Target, a YbjN domain-containing protein from Rhodospirillales: MTSFRAASVRDSSPLDVVEQIVSANEWRFDRPNDQEIAVQVPGRWTDYDFYCAWNEDEDAMHLMLGLDIRVPKERRNAVHELMALVNDRVWMGHFAIWQDESLLVYRHGLPLKGTAGPTLGQIEDLVETALSECDRFYPAFQQVIWGGSSSADALAAALIDTVGEA

Starting design, an 80-residue minibinder: NELLEEIEELVEEWLEELIEEGFSEEQLRIFEKFFGNFLRRLERALNGEYDDLFEGKSDEEILKSASILYEIIKKQLEAQ

Predicted complex (target, then binder):
């Protein structure tokens, strides 16, 4: 018995779902095409640069939040150390340094192949989690960048602050 | 320089706030060391040295950065 492989082409960009959420939150955005959307999202400490891209060939989405932090060359090793510790505590997504190893970002990939596309609930969850993790760890990265704390101390302070909040 | 003087005044005001709130001498020293580094880097950048943290940033963005760092450091000191 030979299974019939149907050619499957999406009727619309999966970024339409992202735009629905962005519009509902009244965030400013720019969507130049069906493959990318850029959004300015308010956070606890700063505005985050939210970027989402759809790779049609791989049928996957890439979500990225820029924390508006450039990592000086002399602090790159310390920031990488902190990222290793932080990423061990993040259950979804990860922090990275992007663009010539200078820009601090949070990233998450969402494969779509074999599905009808992302649901509103999935995108809401990814965005909420990304914002929460960025808000949570933004102070730790700044402390290490400015040399006021070791990576271990910065992580510990971030974890204590989270536990102590009502 | 006008920006440098403005941030120096803010740091002095913040130090006075920490003193009034009862922060210890050790906590105040950590604060002063942190912002001493910030101010030294800013002064060098204003004198033409390249600095990744200040490159391409407006005076307003630099002032905002200083204010964010104050809130972060204050919270860290309170948690100790």
């Amino acid at each position: 018995m030979t299974s019939f492989r149907a050619a499957s082409v999406r009727d619309s960009s999966p970024l339409d779902v992202v735009e629905q959420i962005v519009s509902a939150n009244e965030w400013r955005f720019d969507r130049p095409n069906d493959q990318e959307i850029a959004v300015q999202v308010p956070g606890r400490w700063t505005d985050y640069d939210f970027y989402c891209a759809w790779n049609e060939d791989e049928d996957a989405m890439h979500l990225m939040l820029g924390l508006d932090i450039r990592v000086p060359k002399e602090r790159r090793n310390a920031v990488h150390e902190l990222m290793a510790l932080v990423n061990d505590r993040v259950w979804m997504g990860h922090f990275a340094i992007w663009q010539d190893e200078s820009l601090l970002v949070y990233r998450h990939g969402l494969p779509l192949k074999g599905t009808a596309g992302p649901t509103l609930g999935q995108i809401e969850d990814l965005v909420e989690t990304a914002l929460s993790e960025c808000d949570r760890f933004y102070p730790a990265f700044q402390q290490v960048i400015w040399g006021g704390s070791s990576s271990a101390d910065a992580l510990a302070a971030a974890l204590i602050d989270t536990v102590g909040e009502a | 320089n006008e920006l440098l003087e403005e941030i120096e005044e803010l740091v002095e005001e913040w130090l006075e706030e920490l003193i009034e709130e009862g922060f210890s001498e050790e906590q105040l020293r950590i604060f002063e060391k942190f912002f001493g580094n910030f101010l030294r880097r800013l002064e060098r950048a204003l004198n033409g040295e390249y600095d990744d943290l200040f490159e391409g940033k407006s005076d307003e963005e630099i002032l905002k950065s200083a204010s964010i760092l104050y809130e972060i450091i204050k919270k860290q000191l309170e948690a100790q």

The site on the target combined exposed nonpolar side chains with charged neighbours such as R44, D68, K73, E74 and D161. In the starting design, binder residues F34, F38 and R41 of helix 2, L53 and F54 of the following loop, and L69 of helix 3 gathered around target W146. Further along helix 3, binder I72 lay against target W45, Y138, P139 and Q142.

All structures and outcomes were computed rather than measured, with effects judged by comparing predicted interfaces. Each round modified the best design so far, called the template.

## Round 1: L69R and I72E

Given L to R at position 69 and I to E at position 72, the binder was predicted to bind far worse. These helix 3 residues had covered nonpolar surface, L69 at target Q142 and W146, and I72 around target W45 and Y138. The variant could not be placed reliably. Burying charges there was probably costly, although neither substitution was tested alone.

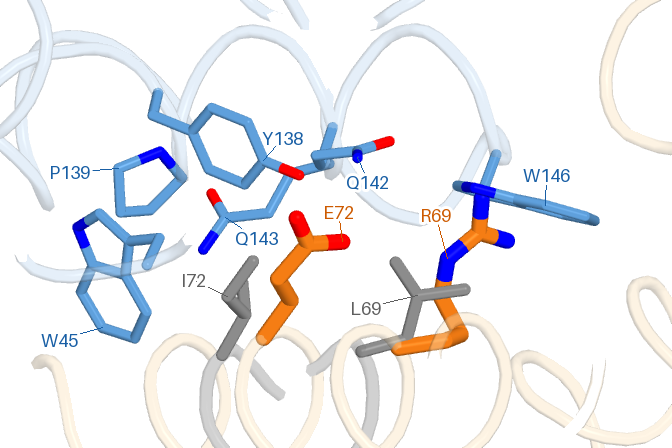
L69R and I72E overlaid on the template's pose near target W45, Y138 and W146, with old side chains gray, new ones orange and target residues blue. The close-ups each come from a single predicted structure, whose polar contacts are dashed; only those that persist from model to model count as bonds in the text.

## Round 2: L53M and I68W

The verdict on L to M at position 53 with I to W at position 68 was greatly reduced predicted binding. Binder L53 had rested on target P72, I145 and W146, while I68 in helix 3 grazed target W45, T46 and Y138. No dependable binding geometry emerged. The flexible methionine may have fitted less well, or the bulky tryptophan may have lacked room.

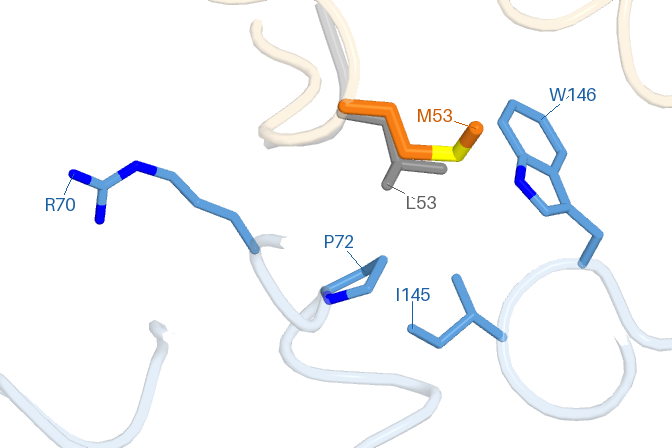
L53M overlaid on the template's pose beside target P72, I145 and W146.

## Round 3: K75Y

The binder was modified by K to Y at position 75, and its modelled affinity held about steady. This helix 3 lysine had touched target W45 while sitting near the likewise positive target R44. Tyrosine removed that charge, contacted both residues and hydrogen-bonded to target D161. The added contacts brought no evident benefit, and the substitution was not kept.

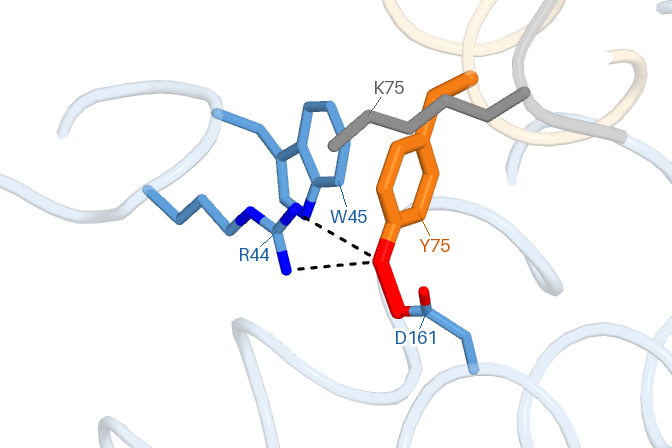
K75Y beside target R44, W45 and D161.

## Round 4: L53M and E71L

The consequence of L to M at position 53 and E to L at position 71 was weakened binding in the prediction. Binder E71, in helix 3, had only brushed target W45, and the variant's placement was too uncertain to assign new contacts. Both methionine variants had now lost ground, hinting at a poor fit against target P72, I145 and W146, but each carried a second substitution.

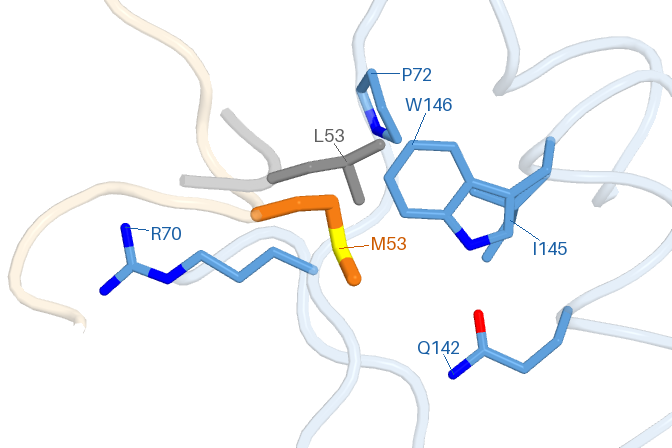
L53M near target P72, Q142, I145 and W146.

## Round 5: F38L and K57R

The variant with F to L at position 38 and K to R at position 57 was computed to be an impaired binder. Binder F38 had leaned on target W146, whereas loop residue K57 scarcely reached target D68. No reliable complex was obtained. Losing an aromatic partner for the tryptophan seemed the likelier cause, though the pairing left this open.

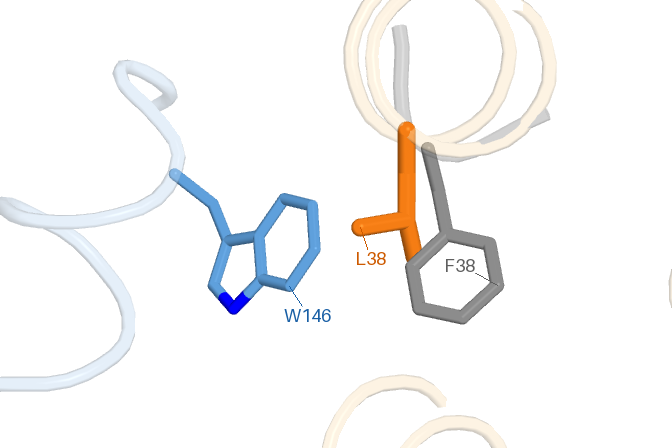
F38L overlaid on the template's pose beside target W146.

## Round 6: A45S and L53Y

Predicted affinity for the variant with A to S at position 45 and L to Y at position 53 went up, and it became the template. Binder position 45, in helix 2, had no persistent target contact in either form. Y53 kept the leucine's contact with target W146, though not those with P72 and I145. Elsewhere, target Q143 gained packing from binder F34 and a hydrogen bond from binder Q76. The larger ring may have shifted how the binder sat, but its effect was not separated from the serine's.

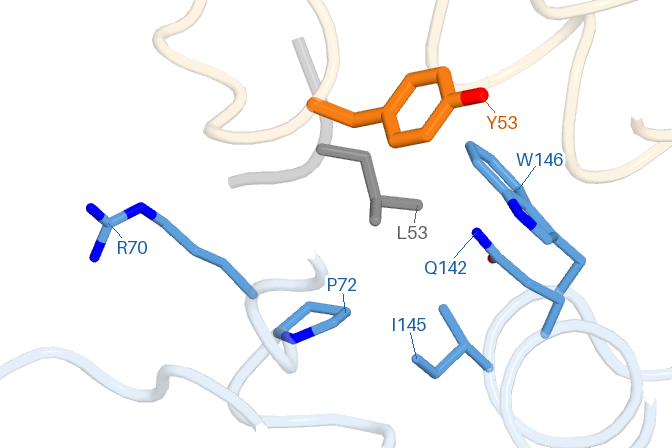
L53Y near target P72, Q142, I145 and W146.

## Round 7: F34N and Y50L

With F to N at position 34 and Y to L at position 50, the binder was expected to bind better, and both substitutions were carried forward. N34 still touched target W146 but no longer Q143, and binder loop position 50 made no lasting contact before or after. Binder K33 and R41 gained hydrogen bonds to the target backbone at G147 and I145, respectively, and Y53 reached target I145. Some packing was lost, including that of binder L69 on target Q142. A smaller, polar residue at 34 plausibly let helix 2 approach the target backbone, although L50 may also have contributed.

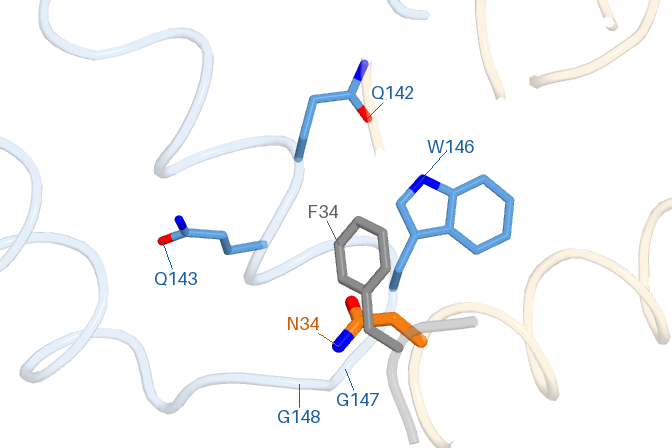
F34N beside target Q143, W146 and G147.

## Round 8: R41L and E71D

For R to L at position 41 with E to D at position 71, the computed verdict was sharply reduced binding. Binder R41 had formed a salt bridge with target E74, bonded to the backbone of I145 and lain against W146. Leucine, with no polar group, only skimmed the latter two, and the shorter D71 largely withdrew from target W45. Hydrogen bonds from binder K33 to target G147 and from binder Y53 to target Q142 also disappeared, suggesting a disturbance beyond the substituted positions.

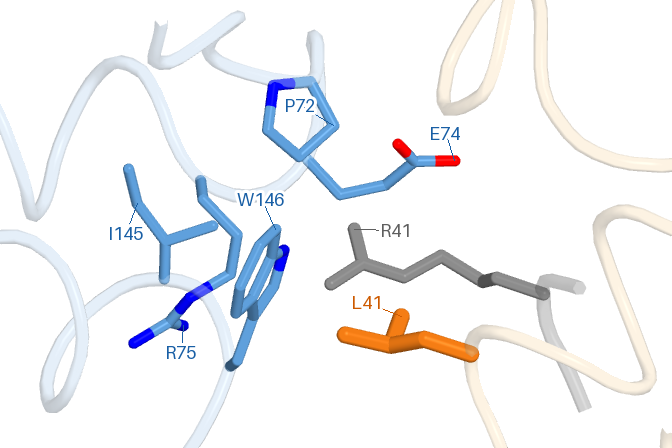
R41L near target E74, I145 and W146.

## Round 9: F38M and E55K

Substituting F to M at position 38 and E to K at position 55 greatly weakened predicted binding. M38 still met target W146, and binder loop position 55 stayed at the fringe of target R70. Binder R41 lost its backbone hydrogen bond, and Y53 its contact with target I69. Methionine may have been a poor replacement for a flat ring, or the new positive charge may have been unfavourable near the target arginine.

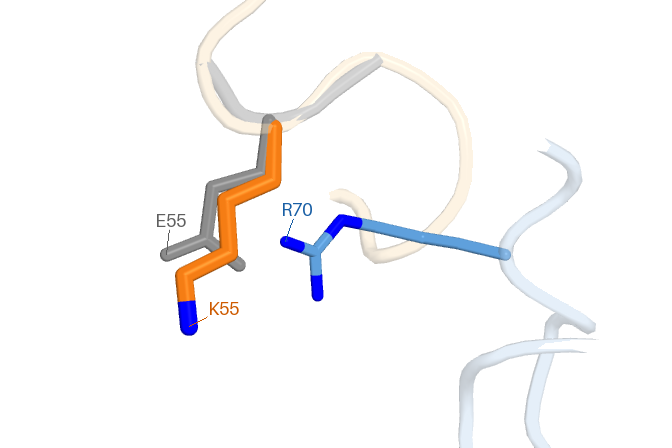
E55K beside target R70.

## Round 10: R41Y and E71A

The variant carrying R to Y at position 41 and E to A at position 71 was modelled as a poorer binder. Y41 contacted target P72, E74 and W146, exchanging the salt bridge to E74 for a hydrogen bond and giving up the bond to the I145 backbone. A71 hardly reached target W45. As in round 8, shortening binder residue 71 reduced packing on that ring, which may have accounted for part of the decline.

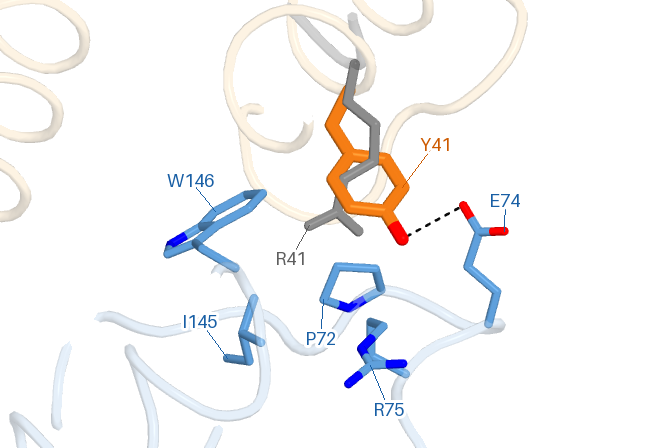
R41Y near target P72, E74 and W146.

## Round 11: I68W and I72A

Predicted affinity for the variant with I to W at position 68 and I to A at position 72 dropped steeply. Binder I68 had lain on target W45, and I72 had spanned target W45, Y138, P139, Q142 and Q143. The variant found no trustworthy orientation. Alanine was probably too small to fill this patch, and added bulk one helical turn away did not compensate.

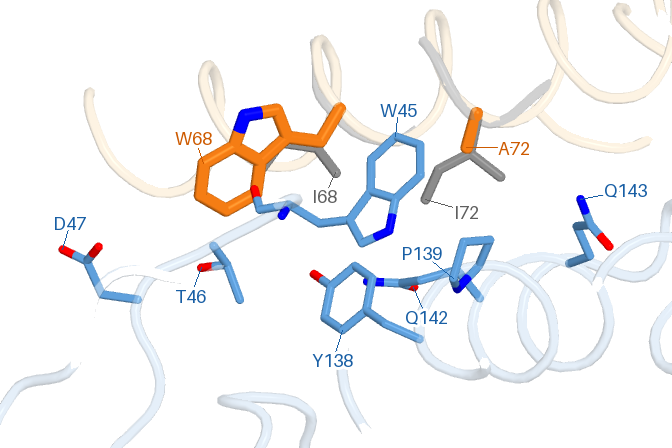
I68W and I72A overlaid on the template's pose near target W45, Y138, P139 and Q142.

## Round 12: N34Y and Y53D

Given N to Y at position 34 and Y to D at position 53, the binder was predicted to bind much worse. Binder N34 had touched target W146, while Y53 had nestled among target I69, P72, I145 and W146 and hydrogen-bonded to Q142. The new contacts could not be established. A short, charged aspartate seemed ill suited to that largely nonpolar pocket, and restoring a ring at 34 may have added to the cost.

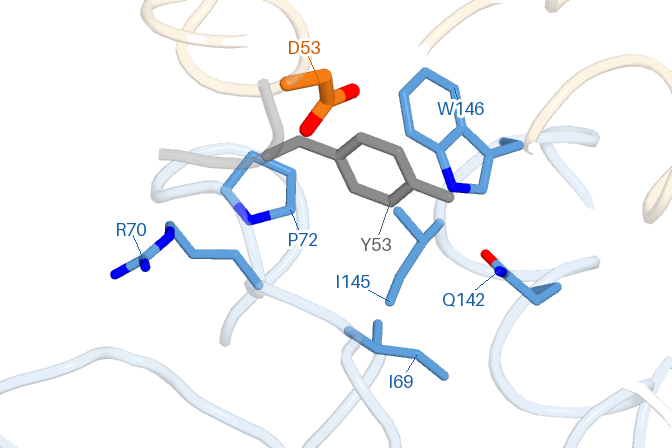
Y53D near target I69, P72, Q142 and W146.

## Round 13: R41Q and K75R

The verdict on R to Q at position 41 with K to R at position 75 was improved predicted binding, and both entered the template. Q41 stayed against target W146 without the arginine's salt bridge or backbone bond, so neither was indispensable. Binder R75 remained near target R44, kept the salt bridge that lysine had by then formed with target D161, and added one to target E165. Binder N34 and K57 gained hydrogen bonds to the target backbone at G147 and D68, while Q76 lost its bond to target Q143. Arginine's broad charged group may have suited the acidic residues, but the gain belonged to the pair.

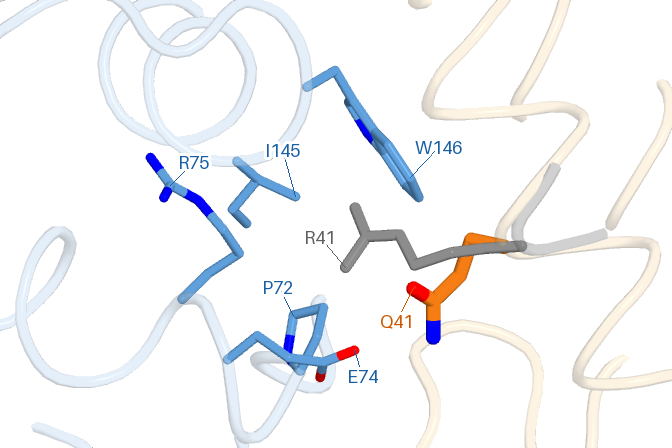
R41Q near target P72, E74, I145 and W146.

## Round 14: F38A and I68H

The binder was altered by F to A at position 38 and I to H at position 68, and its computed affinity fell heavily. Binder F38 had contacted target W146, and I68 target W45 and Y138. No convincing arrangement was found for the variant. Removing the phenyl ring and introducing a more polar residue at 68 probably eroded packing at both target tryptophans.

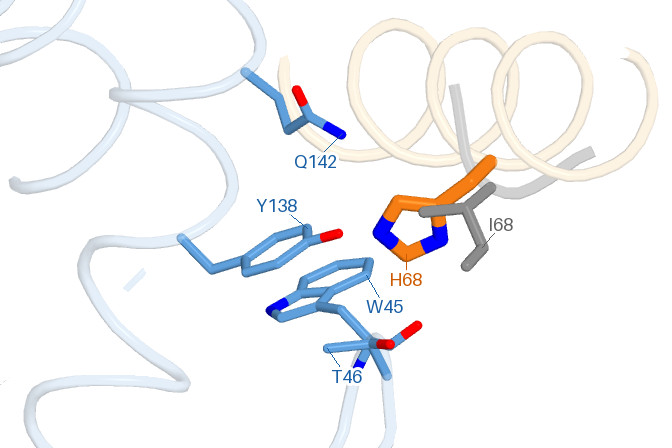
I68H beside target W45, T46, Y138 and Q142.

## Round 15: Q80M

The consequence of Q to M at position 80 was strengthened binding in the prediction, and the substitution was retained. This was the binder's last residue, and neither side chain engaged the target consistently. The contacts did not explain the gain.

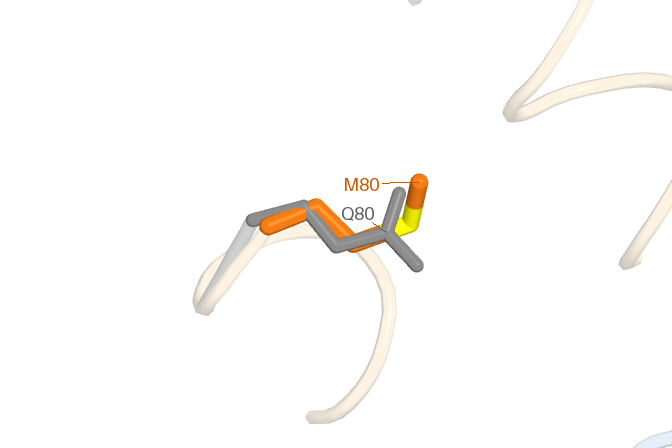
Q80M, with no target residue near enough to be drawn.

## Round 16: Y53F

The variant with Y to F at position 53 was predicted to be a severely impaired binder. F53 remained on target P72 and W146 but lacked the hydrogen bond to Q142 and the contact with I69. Binder I68 also came away from target W45. Because only a hydroxyl was removed, this round isolated its importance, probably as an anchor that positioned the loop.

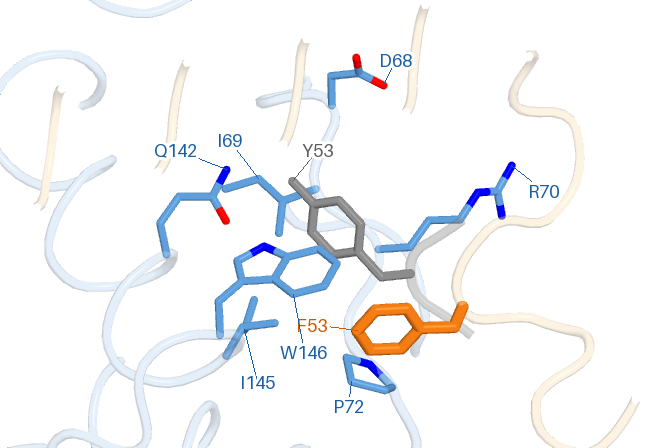
Y53F near target I69, P72, Q142 and W146.

## Round 17: L3I

Predicted affinity for the variant with L to I at position 3 stayed about the same. This helix 1 position had no sustained target contact with either of these similar side chains, and the template was left unchanged.

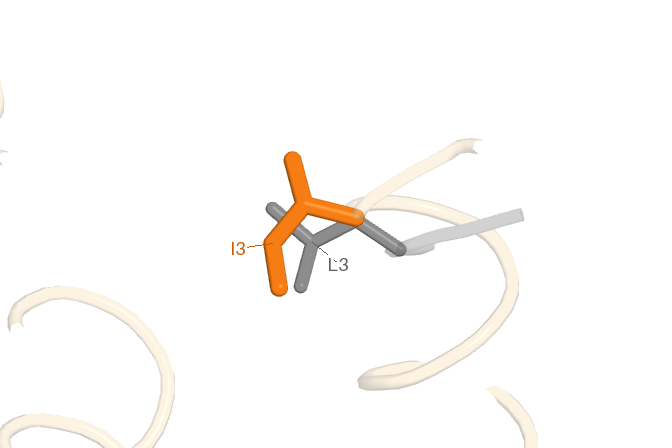
L3I, with no target residue near enough to be drawn.

## Final design and the target's preferences

The best design was that of round 15: NELLEEIEELVEEWLEELIEEGFSEEQLRIFEKNFGNFLRQLERSLNGELDDYFEGKSDEEILKSASILYEIIKRQLEAM

It carried F34N, R41Q, A45S, Y50L, L53Y, K75R and Q80M. Its interface was confidently modelled, and it was predicted to bind far better than the starting design.

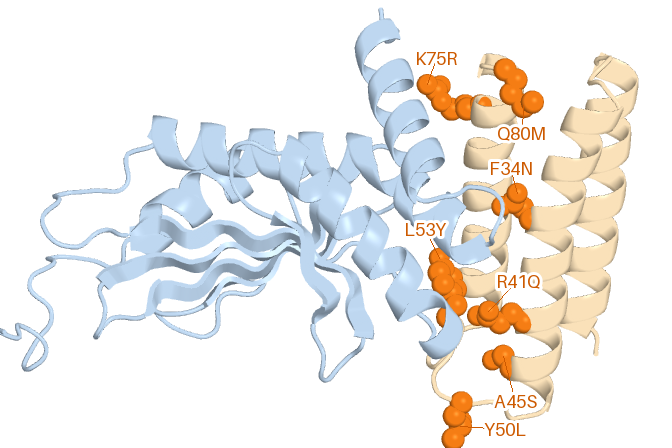
The final complex, with the target pale blue, the binder pale orange and side chains that differ from the start shown as orange spheres.

The predictions favoured a binder that covered both target tryptophans. Target W146 was surrounded by binder F38, Y53, F54 and L69, together with the neutral polar N34 and Q41. The clearest preference was for tyrosine at 53, whose ring met target I69, P72 and W146 while its hydroxyl bonded to Q142. Phenylalanine appeared preferable at 38, since every variant replacing it fared worse, although always alongside another substitution. At target W45 and Y138, the favoured partners were medium-sized hydrophobic residues, binder I68 and I72.

Around this core, the predictions favoured complementary polar groups. Binder K33 and N37 bonded to the target backbone at G147 and W146, and binder D51, K57, E71 and R75 formed salt bridges with target K73, D68, R44 and D161, respectively.

The predictions argued most directly against removing the hydroxyl at binder position 53. On the less certain evidence of paired substitutions, they also disfavoured charges at 53, 69 and 72, alanine at 72, tryptophan or histidine at 68, leucine or tyrosine at 41, and replacement of the glutamate at 71.